# Changes to a minibinder against Ignavibacteria bacterium glutaredoxin

The target is glutaredoxin from Ignavibacteria bacterium.

Target sequence: MSKEIILYTTASCGNCKIAKMILDQYNLPYIEKRVDENEEIASEFEQVTNGQKYVPTIVVNNNVYVNIKPHELLELAKILKSK

Starting binder sequence: SSSSSAQEVMVEAAGRFLRFLRRPRYTREEVRELAREAIDEVRERVRDPEEVSWFAAFIRKAAKDAIEKVEEAERS

Co-folded model of the target and the binder:
């Protein structure tokens, strides 16, 4: 079953770059949404995060992980890969 | 802004380590050595102790996972 991963990022975000490296390492496809380049995405991001607006944010399996840290993403990736 | 150069150091160190883990084979000792090198580089060049702590936790967790895979392969 497909696990659609949405990753909200900005261009100047180090943890976002690391998040992409982690998802690539685990061969987990994702849709990147650049909140700093698109007003519609920025509005969506504000709604999704209830105004918290920290990056990186991951949305998967109807769960929202705002400001996910690299070690937290590693644990999430392991869970997603094992299902 | 607390350090675009700290971000770049961490991204480069993470990239080197994770690229190494894409190899089809490696030893536990290689993983431990490269993890130490990545953490040491960040510890030496990044001032914010919270950022160093988060980076170290990330590298250690990735290294532990890689070592577990090597050990599982040895048992097969």
């Amino acid at each position: 079953m497909s696990k659609e991963i949405i990753l909200y990022t900005t261009a100047s975000c180090g943890n976002c770059k690391i998040a992409k490296m982690i998802l690539d390492q685990y061969n987990l496809p994702y849709i990147e949404k650049r909140v700093d380049e698109n007003e519609e995405i920025a509005s969506e991001f504000e709604q999704v995060t209830n105004g918290q607006k920290y990056v990186p944010t991951i949305v998967v399996n109807n769960n929202v992980y705002v400001n996910i840290k690299p070690h937290e993403l590693l644990e999430l990736a392991k869970i997603l890969k094992s299902k | 802004s607390s350090s675009s150069s700290a971000q770049e150091v961490m991204v480069e160190a993470a990239g080197r380590f994770l690229r190494f883990l894409r190899r089809p084979r490696y030893t536990r000792e290689e993983v431990r050595e490269l993890a130490r090198e990545a953490i040491d580089e960040v510890r030496e060049r990044v001032r914010d102790p919270e950022e160093v702590s988060w980076f170290a936790a990330f590298i250690r967790k990735a290294a532990k996972d890689a070592i577990e895979k090597v050990e599982e392969a040895e048992r097969s």

Nothing here rests on measurement; every structure and every effect on binding is predicted.

## A62F

The change A62F, in helix 3 of the starting binder, is computed to be unfavorable. Ala62 only grazes target Leu74, and with phenylalanine in its place the binder has no reliable position on the target. There may be too little room here for an aromatic ring. The starting design remains the current lead.

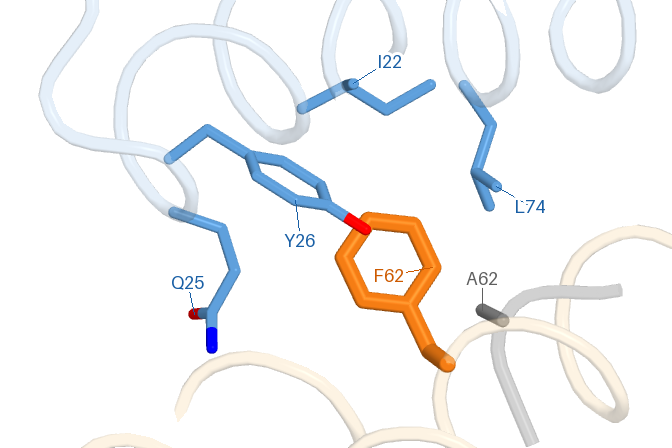
The A62F change, with the old side chain in gray, the new one in orange, and target Ile22, Gln25, Tyr26 and Leu74 in blue. Each close-up shows one of several predicted models, with close polar atoms joined by dashes; only those that persist from model to model count as bonds in the text.

## R22H+F58T

The R22H+F58T design is a far poorer predicted binder than the current lead. Before the changes, Arg22 in helix 1 merely brushes target Gln25, whereas Phe58 in helix 3 nestles among target Ile18, Ile22, Pro70, His71 and Leu74. Afterward, no dependable complex emerges. A small, polar threonine probably leaves that largely hydrophobic patch unfilled, although the two changes are not separated. Neither is kept.

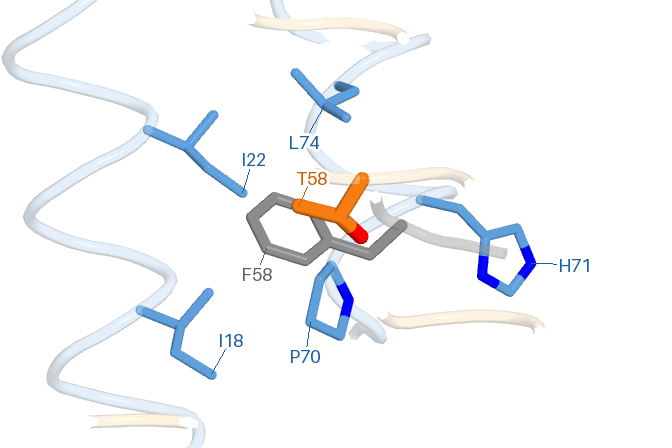
F58T beside target Ile18, Ile22, Pro70, His71 and Leu74.

## L18F

L18F, in helix 1, is predicted to improve binding. Leu18 rests against target Met21, and Phe18 keeps that contact while also reaching target Gln25. The broader ring plausibly covers more of the target helix, and methionine is generally a good partner for aromatic side chains. The gain comes despite looser packing of binder Gln7 against target Gly14 and of binder Ala57 against target His71. This design becomes the current lead.

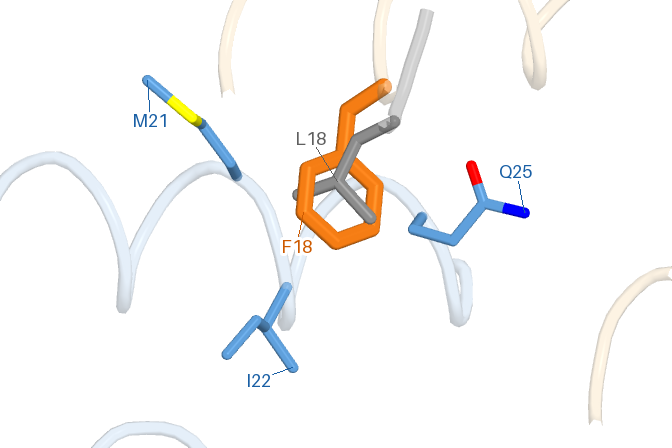
L18F with target Met21, Ile22 and Gln25.

## L21Y+D65I

Together, L21Y+D65I are predicted to impair binding severely. In the current lead, Leu21 in helix 1 lies against target Gln25. Asp65 in helix 3 hydrogen-bonds to target Tyr26 and sits against target Lys78, forming a salt bridge. The changed binder cannot be placed with confidence. Isoleucine can make neither polar interaction, but this design alone cannot apportion the loss, and both changes are dropped.

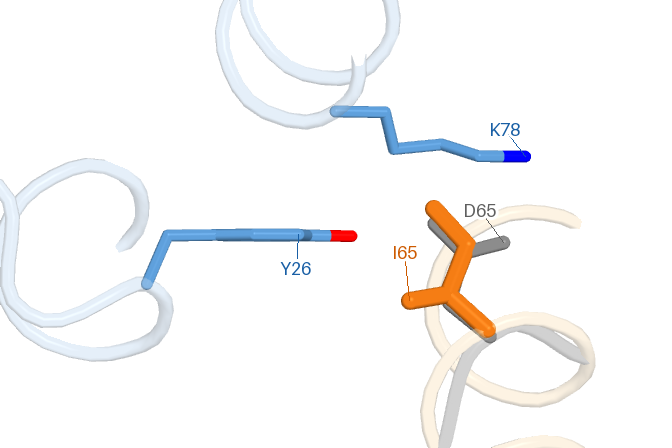
D65I laid onto the earlier design's pose, with target Tyr26 and Lys78.

## L21Y

On its own, L21Y is computed to be strongly unfavorable. Where binder Leu21 meets target Gln25, tyrosine leaves the whole binding arrangement uncertain, perhaps because its long, rigid ring does not fit the space leucine occupies. This change could account for the preceding result by itself, so that result says little about D65I. Leu21 stays.

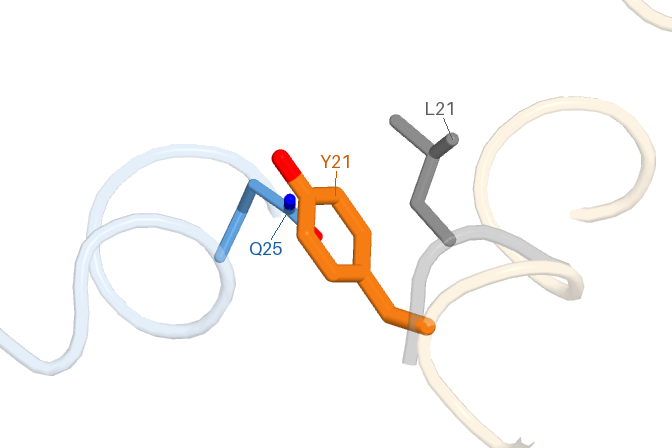
L21Y superimposed on the earlier design's pose, next to target Gln25.

## R25S

R25S, in a binder loop, is predicted to diminish binding. Neither Arg25 nor Ser25 makes a lasting contact with the target, so the contacts do not explain the result. The current lead keeps its arginine.

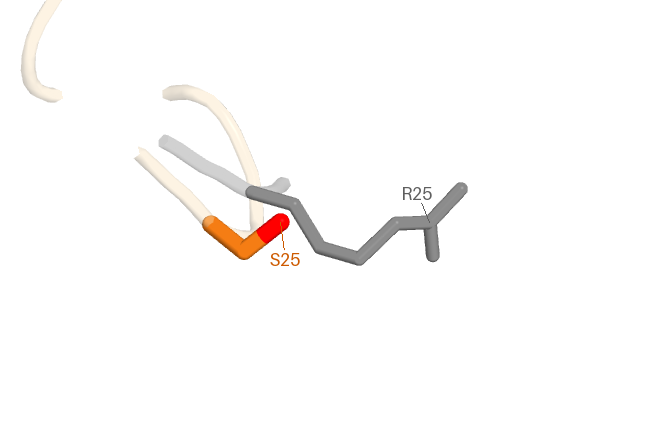
The R25S site, with no target residue near enough to be drawn.

## F18E+F58V

The pair F18E+F58V is predicted to be highly deleterious. It removes the Phe18 ring from target Met21 and Gln25, and the Phe58 ring from target Ile18, Ile22, Pro70 and Leu74. No well-defined complex remains. Glutamate brings a charge to a partly nonpolar surface, while valine is shorter than phenylalanine and less suited to a helix, so either could contribute. Both phenylalanines are retained.

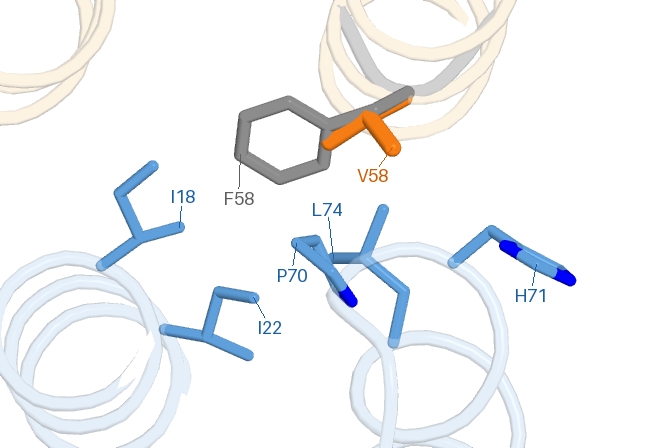
F58V laid onto the earlier design's pose, among target Ile18, Ile22, Pro70, His71 and Leu74.

## V11M

With V11M in helix 1, the design is a much poorer predicted binder. Val11 fits against target Gly14 and Lys17, whereas the methionine design finds no convincing placement. Because glycine has no side chain, the binder can approach the target backbone closely here, and compact valine probably suits that spacing better than a long side chain. The change is discarded.

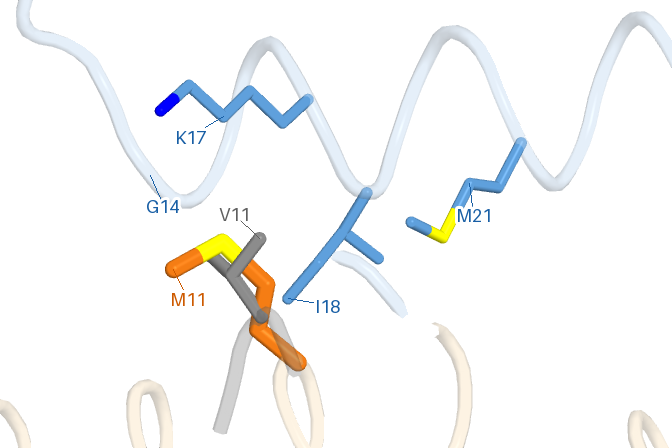
V11M facing target Gly14, Lys17, Ile18 and Met21.

## R22K

R22K is predicted to impair binding. Binder Arg22 has a glancing contact with target Gln25, and Lys22 holds no persistent contact at all. Elsewhere, binder Asp65 loses its packing against target Lys78. Since the positive charge is preserved, arginine's reach or its guanidinium group may be what matters. The current lead is unchanged.

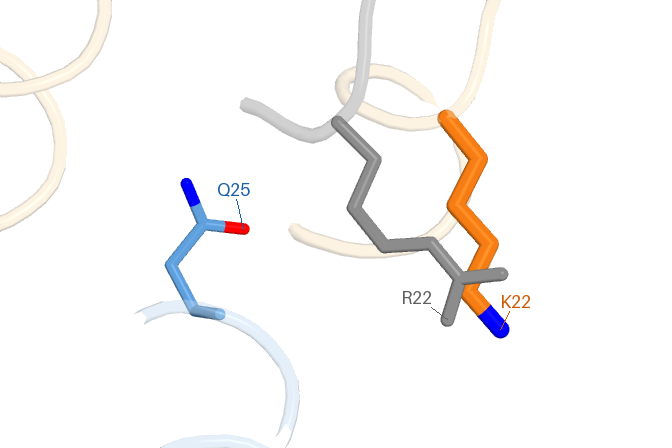
R22K near target Gln25.

## D65S

The single change D65S is predicted to diminish binding sharply. Asp65 provides the hydrogen bond to target Tyr26 and the salt bridge to target Lys78, and without it the bound position becomes unreliable. Serine is polar but shorter and uncharged, which suggests that this site needs the reach and charge of a carboxylate. Asp65 is kept.

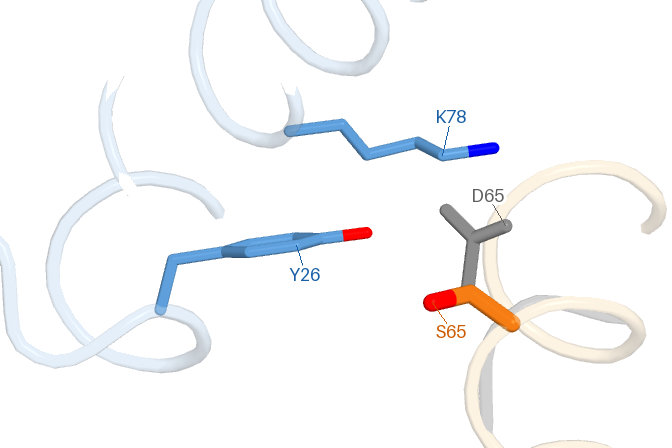
D65S overlaid on the earlier design's pose, with target Tyr26 and Lys78.

## E12R+K61A

The combination E12R+K61A is predicted to boost binding. Position 12 in helix 1 makes no stable target contact as either glutamate or arginine. In helix 3, Lys61 lies against target Leu74 and Glu75 and forms a salt bridge with the latter, but it also sits near the like charge of target Lys78. Ala61 only skims target His71 and Leu74.

Relief of that repulsion may outweigh the lost salt bridge, or Arg12 may help indirectly; neither change is tested alone. Both are carried into the current lead.

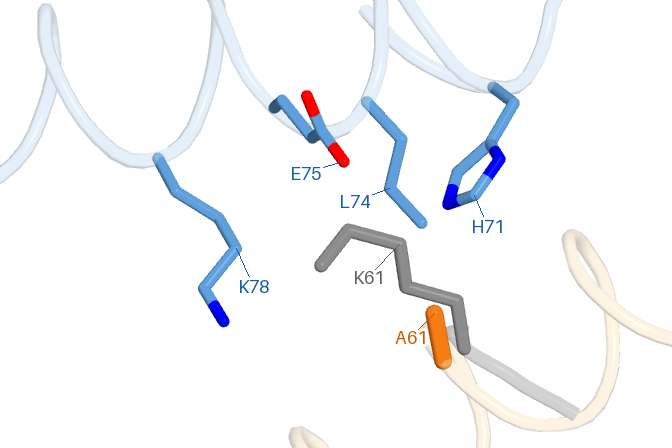
K61A opposite target His71, Leu74, Glu75 and Lys78.

## E33R

E33R, in helix 2, is predicted to be roughly neutral. Neither Glu33 nor Arg33 engages the target steadily, consistent with a position outside the interface that tolerates either charge. The change is not adopted.

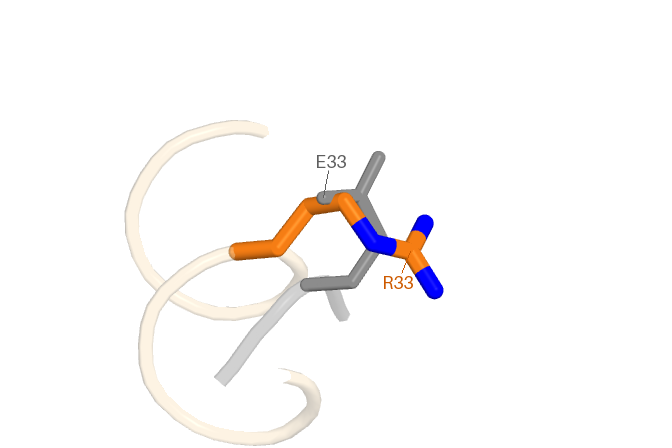
The E33R site, where no target residue lies close enough to be shown.

## L21A+K69L

L21A+K69L is computed to be very unfavorable. Leu21 contacts target Gln25, while Lys69 in helix 3 has no regular partner on the target. With both replaced, the complex is poorly defined. Alanine may be too short to preserve the leucine's packing, but an effect of Leu69 on the binder itself cannot be excluded. The current lead stands.

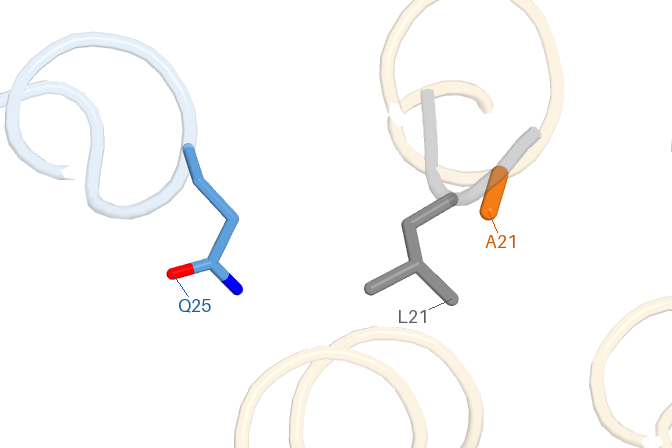
L21A alongside target Gln25.

## G15S+A57G

The G15S+A57G design is a poorer predicted binder. In helix 1, Ser15 turns the marginal contact of Gly15 with target Met21 into a closer one. In helix 3, position 57 brushes target His71 as either alanine or glycine. The contacts therefore do not account for the loss. Glycine may destabilize helix 3, or serine may be awkward against a nonpolar neighbor. Neither change is carried forward.

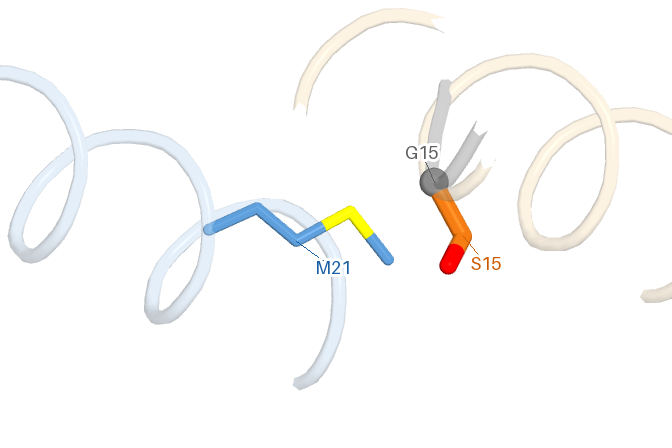
G15S next to target Met21.

## G15I+F18I

Making G15I+F18I is predicted to impair binding greatly. Gly15 lightly touches target Met21, and Phe18 covers both that residue and target Gln25. The design with two isoleucines has no trustworthy bound arrangement. Ile15 could crowd the target methionine, and Ile18 lacks the ring's reach, but their separate effects are unknown. The current lead takes neither.

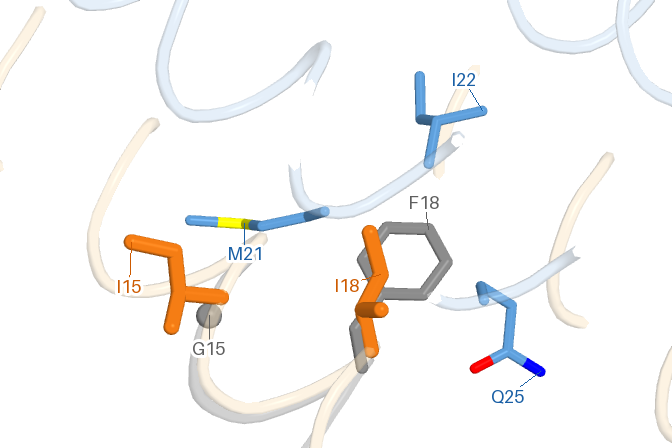
G15I+F18I laid onto the earlier design's pose, with target Met21, Ile22 and Gln25.

## Q7R+F58N

Q7R+F58N is predicted to be strongly deleterious. Gln7 in helix 1 sits against target Gly14 and hydrogen-bonds to its backbone, while Phe58 contacts target Ile18, Ile22 and Pro70. The new design cannot be positioned reliably. Polar asparagine is likely a poor match for that nonpolar patch, though Arg7 may share responsibility. Both changes are set aside.

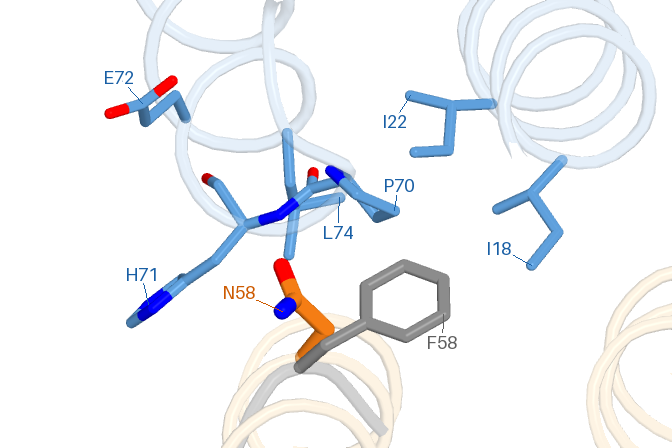
F58N superimposed on the earlier design's pose, with target Ile18, Ile22, Pro70, His71, Glu72 and Leu74.

## W54D

W54D, in helix 3, is predicted to improve binding greatly. Trp54 leans on target Pro70 in the current lead, whereas Asp54 has no sustained target contact, so direct contacts do not explain the gain. Removing the bulky ring may let the helix settle more comfortably. The new negative charge might also be attracted at a distance to target Lys69, though no salt bridge appears. This design becomes the current lead.

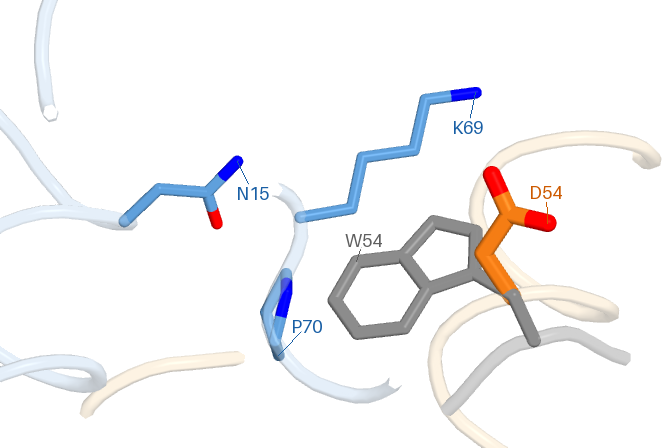
W54D with target Asn15, Lys69 and Pro70.

## R22S+F58W

R22S+F58W yields a far poorer predicted binder. Arg22 grazes target Gln25, and Phe58 fits among target Ile18, Ile22, Pro70 and His71; after the changes, the binder's placement is uncertain. Tryptophan is still aromatic but may be too large for the site. Losing Arg22 could also matter, since R22K alone is computed to be unfavorable. The current lead keeps both residues.

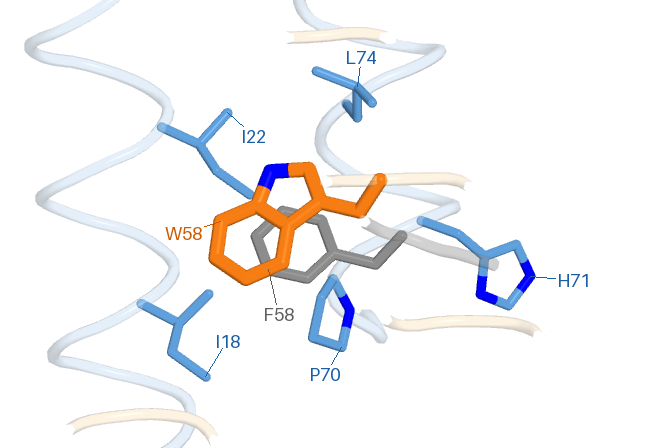
F58W among target Ile18, Ile22, Pro70, His71 and Leu74.

## Q7R

Taken alone, Q7R is predicted to diminish binding. Arg7 loses the hydrogen bond that Gln7 makes to the backbone of target Gly14 and keeps only a faint contact there. Packing is also lost between binder Ala14 and target Ile18, binder Phe18 and target Ile22, and binder Asp65 and target Lys78. These scattered losses suggest that glutamine helps set the position of the whole binder. Gln7 is retained.

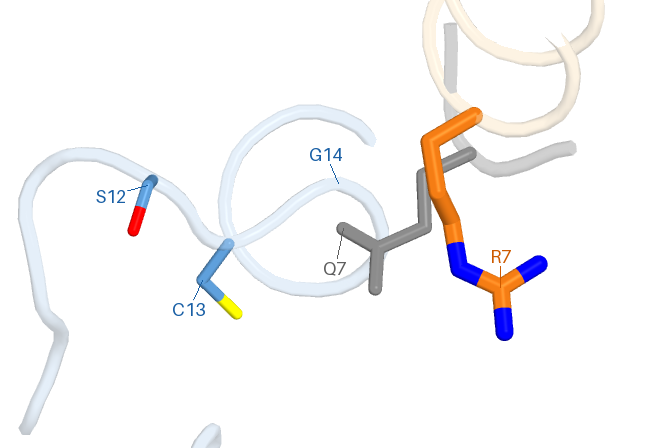
Q7R near target Ser12, Cys13 and Gly14.

## E12R+L18F+W54D+K61A

The best design overall carries E12R+L18F+W54D+K61A. It is a far better predicted binder than the starting design, and its interface is modelled with confidence.

Final binder sequence: SSSSSAQEVMVRAAGRFFRFLRRPRYTREEVRELAREAIDEVRERVRDPEEVSDFAAFIRAAAKDAIEKVEEAERS

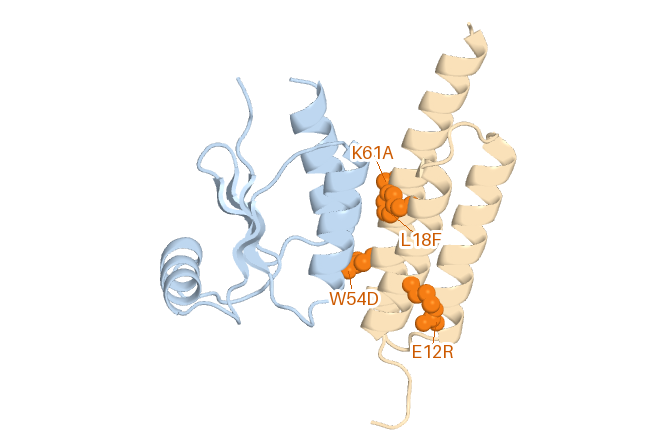
The whole final complex, with the target in pale blue, the binder in pale orange, and side chains that differ from the start as orange spheres.

## What the predictions favor against this target

The predictions favor a hydrophobic center presented by binder helices 1 and 3, flanked by polar anchors. At the center, Phe58 sits among target Ile18, Ile22, Pro70 and His71. Every design that replaces it, whether with threonine, valine, asparagine or tryptophan, is a far poorer predicted binder, although each also carries a second change. At binder position 18, phenylalanine is preferred to leucine and spans target Met21, Ile22 and Gln25. The anchors are Gln7, whose amide hydrogen-bonds to the backbone of target Gly14, and Asp65, whose carboxylate pairs with target Tyr26 and Lys78.

Around these, small or medium aliphatic side chains are favored: Val11 against target Gly14, Lys17 and Ile18, Ala14 against target Ile18, Leu21 against target Gln25, and Ala62 against target Leu74. At the binder's periphery, aspartate is much preferred to tryptophan at position 54, and Arg12 with Ala61 is preferred to Glu12 with Lys61. Both gains give up contacts, so a contact or even a salt bridge is not always worth keeping.

The predictions argue against added bulk at binder positions 11, 21 and 62, against disturbing either anchor or either of the two interface phenylalanines, and against treating Arg22 and Arg25 as free to change simply because they make little or no contact with the target.